Editing a minibinder against an Fe/B12 periplasmic-binding domain-containing protein

The surface I want to show you was a patchwork of loops, strands and helices, where tryptophans and tyrosines lay among polar and charged side chains. It belonged to our target, an Fe/B12 periplasmic-binding domain-containing protein from Pseudomonadota, and a three-helix minibinder lay across it. All the structures and binding effects here came from computation, not from measurement.

The target sequence was: MLKHKISPSLLRWVLTGLLMIGSALAHAAKTPQRVVALTWEAAEHLVEMGITPLAVADADDYKVWVVRPALPSSVLNTGSRVEPNLELLAELKPDLIISSPALEDLRGKLERIAPVESFDSYRQDHNNYETARQNYLTLARQFNRLDQAQQRLAEMDRHIAELRQRLLEHFNGEPPKVTMIRFSTPAVVYVYGDNSMPQYAMNLLHLQPAYPLPATAWGITQKPISDLGKIREGAVLHIEPFSQEDKLFPTRLWQAMPFVQARRFATVRSTWTYGGVFSVEYLAESLVDALLTLQPE

The binder started as: SDDDDDDEEELREMLEQLKRFLEDFRAYKESGDDDDEDTRFFKAMFYEAFFIVRREFRRLGYSNEQFQSYIRRALR

In silico complex, binder last:
Amino acid sequence: MLKHKISPSLLRWVLTGLLMIGSALAHAAKTPQRVVALTWEAAEHLVEMGITPLAVADADDYKVWVVRPALPSSVLNTGSRVEPNLELLAELKPDLIISSPALEDLRGKLERIAPVESFDSYRQDHNNYETARQNYLTLARQFNRLDQAQQRLAEMDRHIAELRQRLLEHFNGEPPKVTMIRFSTPAVVYVYGDNSMPQYAMNLLHLQPAYPLPATAWGITQKPISDLGKIREGAVLHIEPFSQEDKLFPTRLWQAMPFVQARRFATVRSTWTYGGVFSVEYLAESLVDALLTLQPE
Amino acid sequence: SDDDDDDEEELREMLEQLKRFLEDFRAYKESGDDDDEDTRFFKAMFYEAFFIVRREFRRLGYSNEQFQSYIRRALR
């Protein structure tokens, strides 16, 4: 037997090298690989930093209402955002679950499945846009994607600046004041106020509200349709859907609205208003597209 | 305290708005078209309202069971 092939010193160097390799592999494995997003803000932020989540709560509805960024086709649906399917989550064997304070009563059960991170950007008492921006950066640090995330935010900022210049060019330096709404019924409207994502998009575009409303829990105030008659200047933009327009728009009440008479009423394509930071960019784009259909006066 | 009074008023307003959303959602369901676009949208919007109110119940010290009991009574 060739006992002199391996000296004790050489064996120590080999064992030391194996330990160093093992430590490097362990550090590389610390970045989460099987992430579940229980909120659409988290799903948006993950995709916008180049991370494909394993699964998203209510993923089918995300594809219909959030739309952008698109979920890759591999993303699974992990059940309801309001009542997560814990058995399915356990079956998926995630290594990170991204949740929110709204689901805090489930933290103990979720923690038995995987580590839980919690984010909440939408409140009445803070700047939801700045909070969503910070949530995106905080999440990016955990995935070692901070440089990519900072670059993506810079691209968003440039895009919004370009959108603002298009408004200035179209309106000869004087864009109108804007009221953002969503119809509930032919008799009832939701008007977006100070803490709404549409208002944050307007702020970034340097647009002023014609009908300023205070912050509320959802960022909306419910009003009867007749209340819109108080809006005597600026444009009114409504966000789709509204399938009952034939019951409202032909009426004398609607036709008499000041903004209808002034031809300052336009449609914003369906865009999600409770997403992450990039939902504000997509809202800004949609607002500008709608405003550019108006005459420059 | 002043903080407690403000929290109770804020919660009351949220619950009233949630109740109005639930009434709108029920009205759409009773129209007999569960797959129409407006009904599907209000379901998604109701879920955001549900998230916000559930968070506030917990912040004010209410359990999820208390929240669910309130929702069942509001839907009555």

Each mutant was made from the best design so far, which I'll call the template. Edits were always to the binder.

The first mutant combined F21W in helix 1 with R40N, V53I and R54E in helix 2. In this binder, the set was predicted to reduce binding sharply. F21 had rested against the target's Y190, W218 and I220, and V53 against that same W218. R40 had grazed target W65, and R54 had hydrogen-bonded to the backbone of target V82. The mutant could not be placed reliably, so I had no new contacts to compare and no single edit to blame.

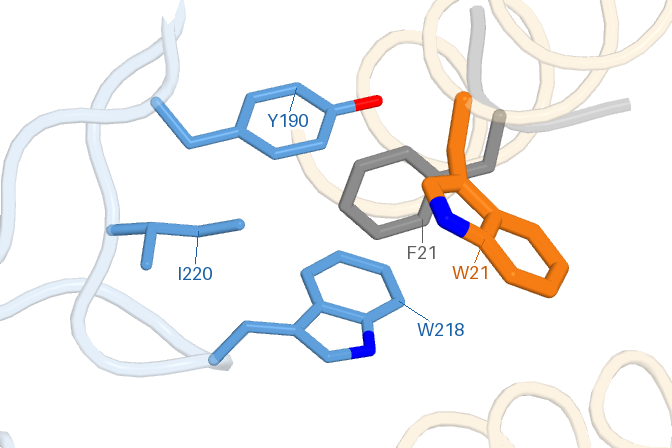
F21W, overlaid on the template's position by target Y190, W218 and I220, with the old side chain gray, the new one orange and target residues blue. Only one of the repeated predictions is pictured each time, with dashes for its possible hydrogen bonds; some don't hold up in repeat predictions, and the text doesn't count them.

Next came M45F and Y47D, both in helix 2. If I had to sum up the prediction in a word, it'd be better. M45 had touched target Y190, while F45 also reached I220 and Y274, suggesting that a ring filled this aromatic patch more fully. At position 47, aspartate kept tyrosine's contact with target V82, lost R81 and sat near the like-charged D58. That made F45 the likelier contributor, though neither edit was tested alone. Both entered the template.

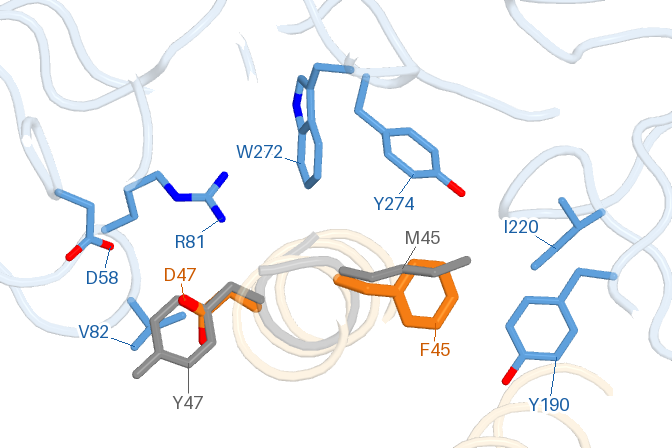
M45F and Y47D, with target D58, R81, V82, Y190, I220 and Y274.

Q17V in helix 1 and D36L in helix 2, set against the template, were predicted to be far worse. Valine still touched target W218 but could not make glutamine's hydrogen bond to the I220 backbone. D36 had brushed target S243, whereas leucine found no stable partner, and the neighbouring E37 and D38 lost contact with target P241 and F242, respectively. Perhaps the start of helix 2 was disturbed. The pair was dropped.

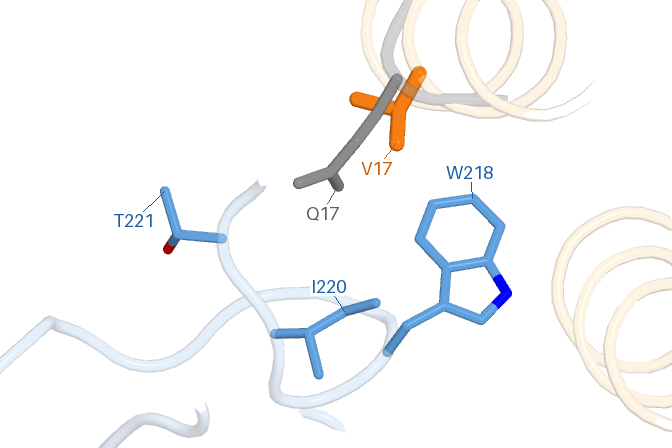
Q17V beside target W218, I220 and T221.

Q17E then came alone, and in this binder it left predicted binding about the same. Glutamate also stayed against target W218 and gave up the bond to the I220 backbone, while binder D24 lost its hydrogen bond to target Y190. The I220 bond therefore looked dispensable, which pointed to valine itself or D36L in the previous mutant. The template kept Q17.

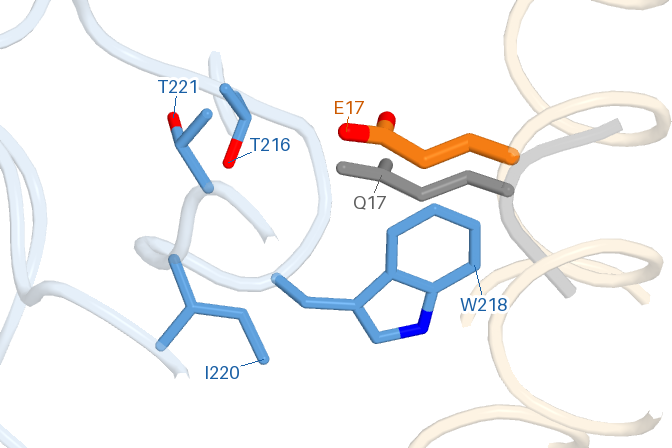
Q17E beside target T216, W218, I220 and T221.

For F41L with R54A, both in helix 2, my summary of the prediction would be much worse. F41 had nestled among target W65, R182, P241 and W272, and the smaller leucine reached only W65 and P241. R54 had hydrogen-bonded to the backbones of target V82 and A102 and formed a salt bridge with D105, while alanine merely skimmed A102. Either loss could have been costly, and neither edit was kept.

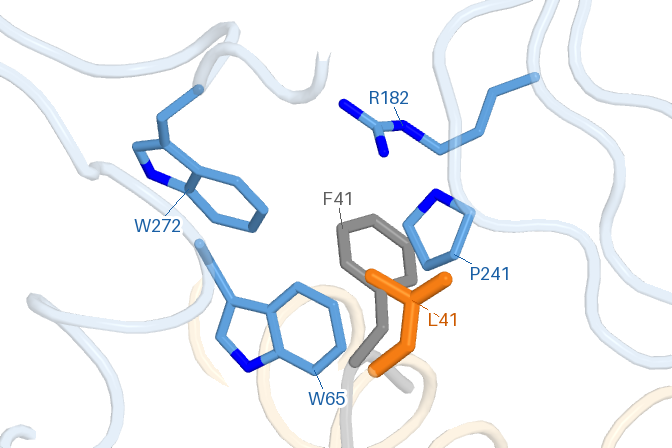
F41L among target W65, R182, P241 and W272.

Another helix 2 mutant carried F41R, R54T, R58S and R59D. Compared with the template, its computed binding was far worse. Besides changing F41 and R54 again, it replaced R58, which had lain against target E104 and D105, and R59, which had sat near target R123. No trustworthy bound structure emerged. I could only infer that putting charge in a largely aromatic site, or removing arginines beside acidic residues, was unfavourable. The template stood.

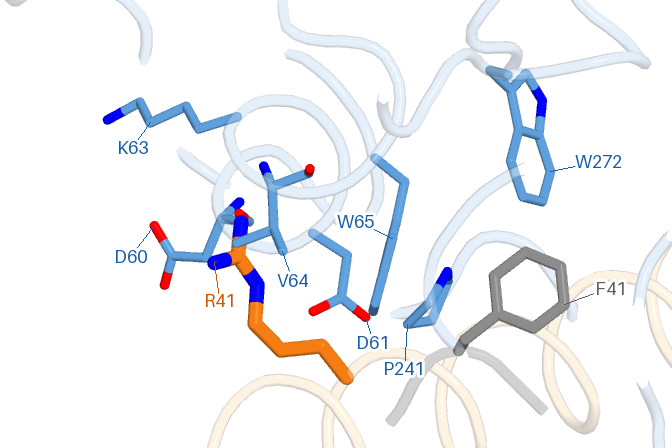
F41R, overlaid on the template's position, near target D61, V64, W65, P241 and W272.

R55A was a single edit in helix 2, and in this binder it was predicted to boost binding. Arginine had made a salt bridge with target D120 and a hydrogen bond to the Y122 backbone, but had also pressed against the positively charged R123. Alanine kept only the contacts with target P101 and A102, while binder E48 gained contact with target W272, and I52 with target Y274. Relief from repulsion or crowding apparently outweighed the lost bonds. A55 was carried forward.

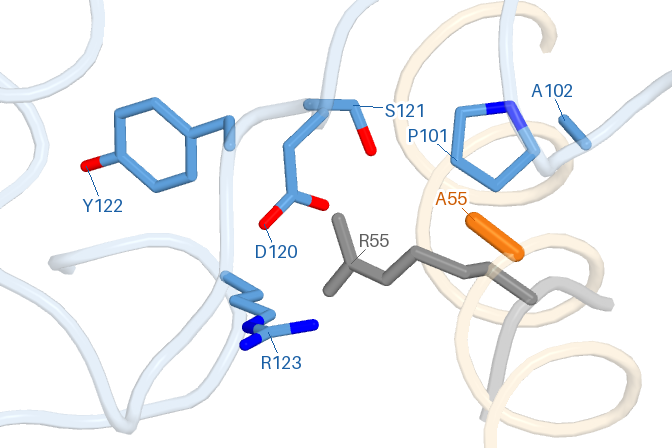
R55A with target P101, A102, D120, Y122 and R123.

Then came R20G in helix 1 with E37R in helix 2. In a word, the prediction was neutral. Glycine lost arginine's side-chain contacts with target Q222 but preserved the hydrogen bond from its own backbone. R37 leaned on target W65 and P241 as E37 had, suggesting that a long side chain of either charge could serve. The template did not change.

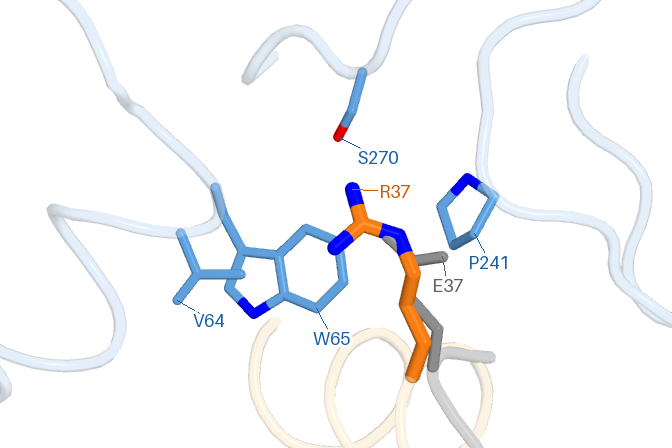
E37R near target V64, W65, P241 and S270.

E37R returned with D34T, in the loop before helix 2, and against the template this pair was predicted to bind better. Position 37 again kept its partners, and neither residue at position 34 made lasting contact with the target. Nearby, binder D33 gained a backbone hydrogen bond to target Q244, D35 met target S243, and R40 met target V64, though S31 and F51 lost some contacts. The loop may have settled differently, but D34T was never tested alone. Both edits were kept.

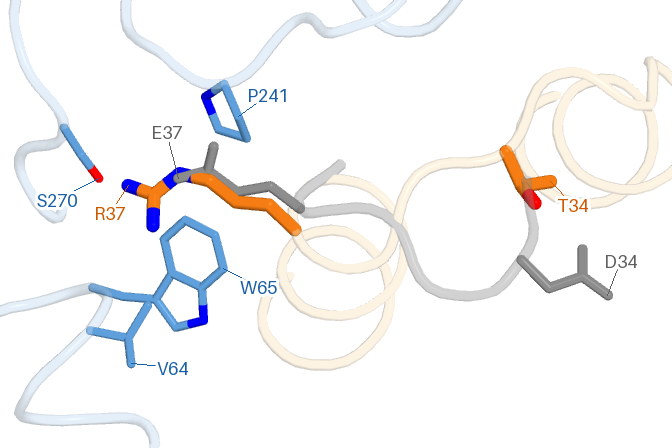
E37R and D34T, with target V64, W65, P241 and S270.

R20G was then tried by itself, and in this binder it did not appreciably alter predicted binding. Again the backbone hydrogen bond to target Q222 survived while the side-chain contacts disappeared, so those contacts seemed to add little. R20 stayed in the template.

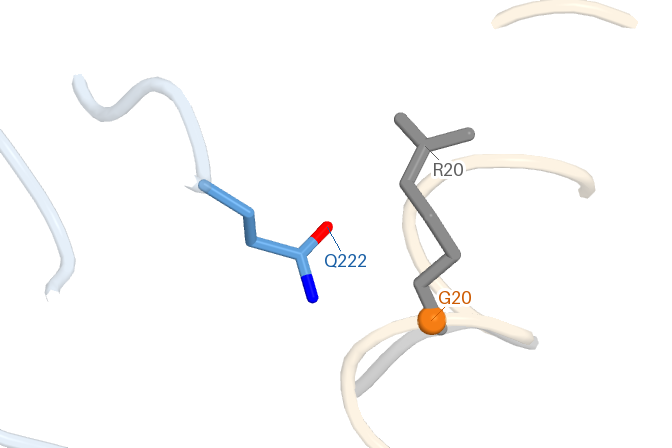
R20G beside target Q222.

The next mutant had E10Y and M14L in helix 1, F51L in helix 2 and N64Y in helix 3. My one word for its predicted binding would be better. Position 10 still only grazed target Q124, and position 64 still touched target D105. L14 kept target W218 but lost A217, and L51 kept target R81, V82 and A102 but lost L103. Binder Q17 switched its hydrogen bond from target I220 to Q222, and D24 gained one to target S184. These mixed changes did not clearly explain the gain. All four edits joined the template.

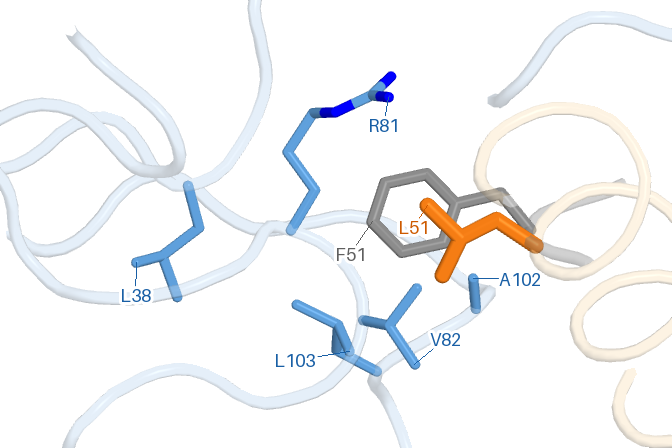
F51L among target L38, R81, V82, A102 and L103.

D38T and R58H, toward opposite ends of helix 2, were computed to be roughly equivalent to the template. D38 had lain along target P241, F242 and S243, whereas threonine kept only a hydrogen bond to S243. Histidine touched target E104 as arginine had. Binder F41 lost target W272, while R59 gained a salt bridge with target D125, possibly offsetting the losses. Neither edit was adopted.

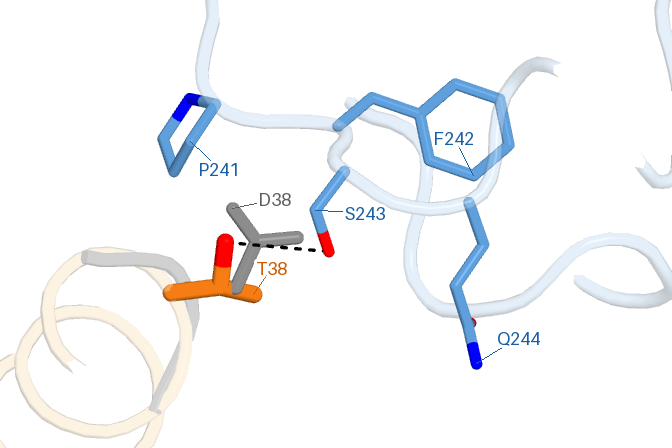
D38T along target P241, F242, S243 and Q244.

D38T was also paired with the loop edit D35S, and in this binder they made little difference to predicted binding. T38 again hydrogen-bonded to target S243, which S35 touched more lightly than D35 had. Binder R40 lost target V64 and F41 lost target W272, so this region seemed to tolerate somewhat looser packing. The template remained as it was.

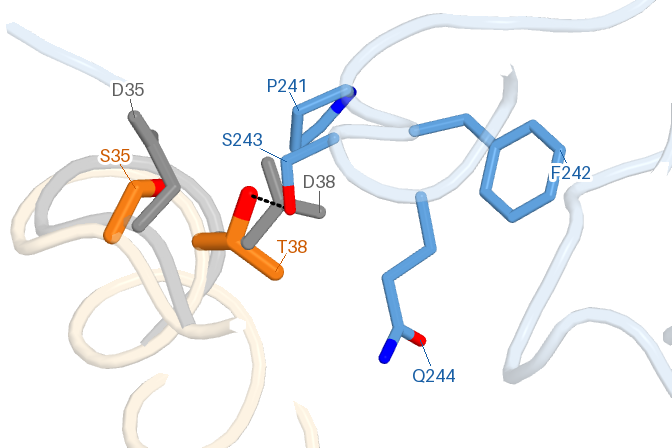
D38T and D35S, with target P241, F242, S243 and Q244.

If I had to sum up D35S with R58H, the prediction would be neutral. This time S35 hydrogen-bonded to target S243, where aspartate had simply rested, and H58 preserved the contact with target E104. Each new side chain kept its predecessor's partner, which plausibly explained the result. Neither was carried forward.

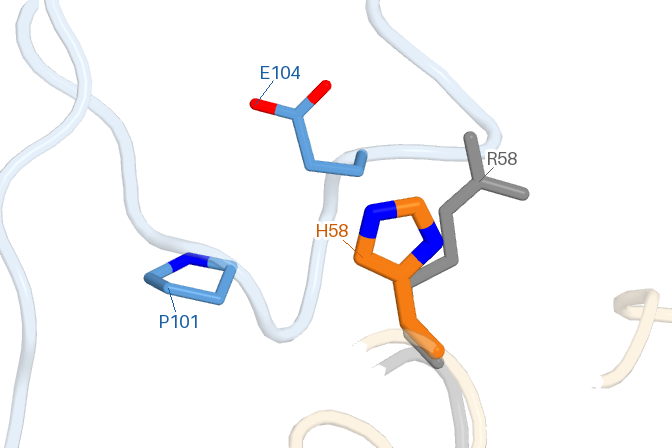
R58H near target P101 and E104.

Y28L in helix 1, compared with the template, came out about equivalent in modelled binding. Tyrosine had sat against target Q244, whereas leucine only brushed S184, T185 and Q244. Binder D33 lost its backbone bond to target Q244 and D38 lost target P241, while F42 gained target Y190. The tyrosine appeared replaceable, but the template retained it.

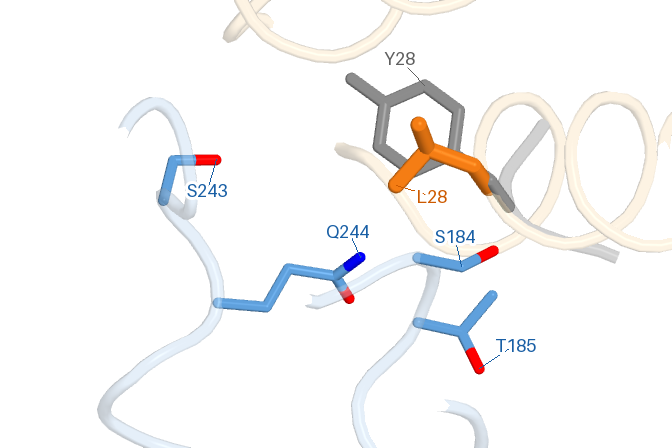
Y28L near target S184, T185, S243 and Q244.

The best design overall thus carried E10Y, M14L, D34T, E37R, M45F, Y47D, F51L, R55A and N64Y. It had a confidently modelled interface and was predicted to bind far better than the starting design.

Its sequence was: SDDDDDDEEYLRELLEQLKRFLEDFRAYKESGDTDDRDTRFFKAFFDEAFLIVRAEFRRLGYSYEQFQSYIRRALR

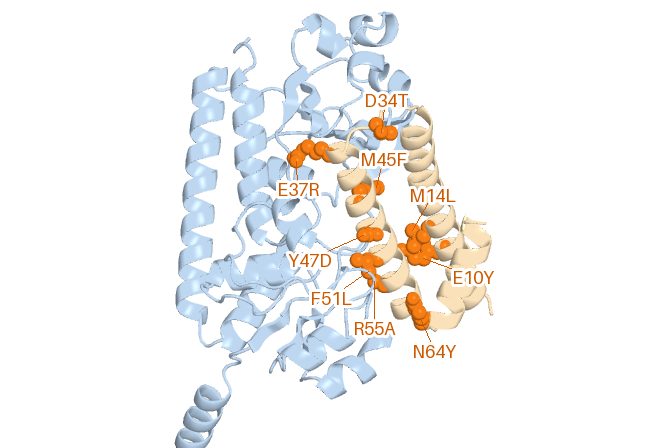
The whole final complex, with the target pale blue, the binder pale orange and side chains that differ from the start as orange spheres.

So what did this target want? The predictions favored a hydrophobic centre, with binder F21 and F45 against target Y190 and I220, binder L14, I52 and V53 around target W218, and binder F41 by target W65 and W272. Polar partners surrounded it: D24 bonded to target S184 and Y190, E48 paired with target R81, and R54 held target D105 and the nearby backbone. Several of those positions were never edited, so their roles rested on the modelled contacts alone.

The predictions also favored small, uncharged alanine over arginine at binder position 55, near target R123, and tolerated the substitutions tried at 20, 28, 35, 38 and 58. They argued against pairing valine at 17 with leucine at 36, and against giving up R54 together with the phenylalanine at 21 or 41. Those edits were never separated, so the cautious reading was to keep both rings and that arginine.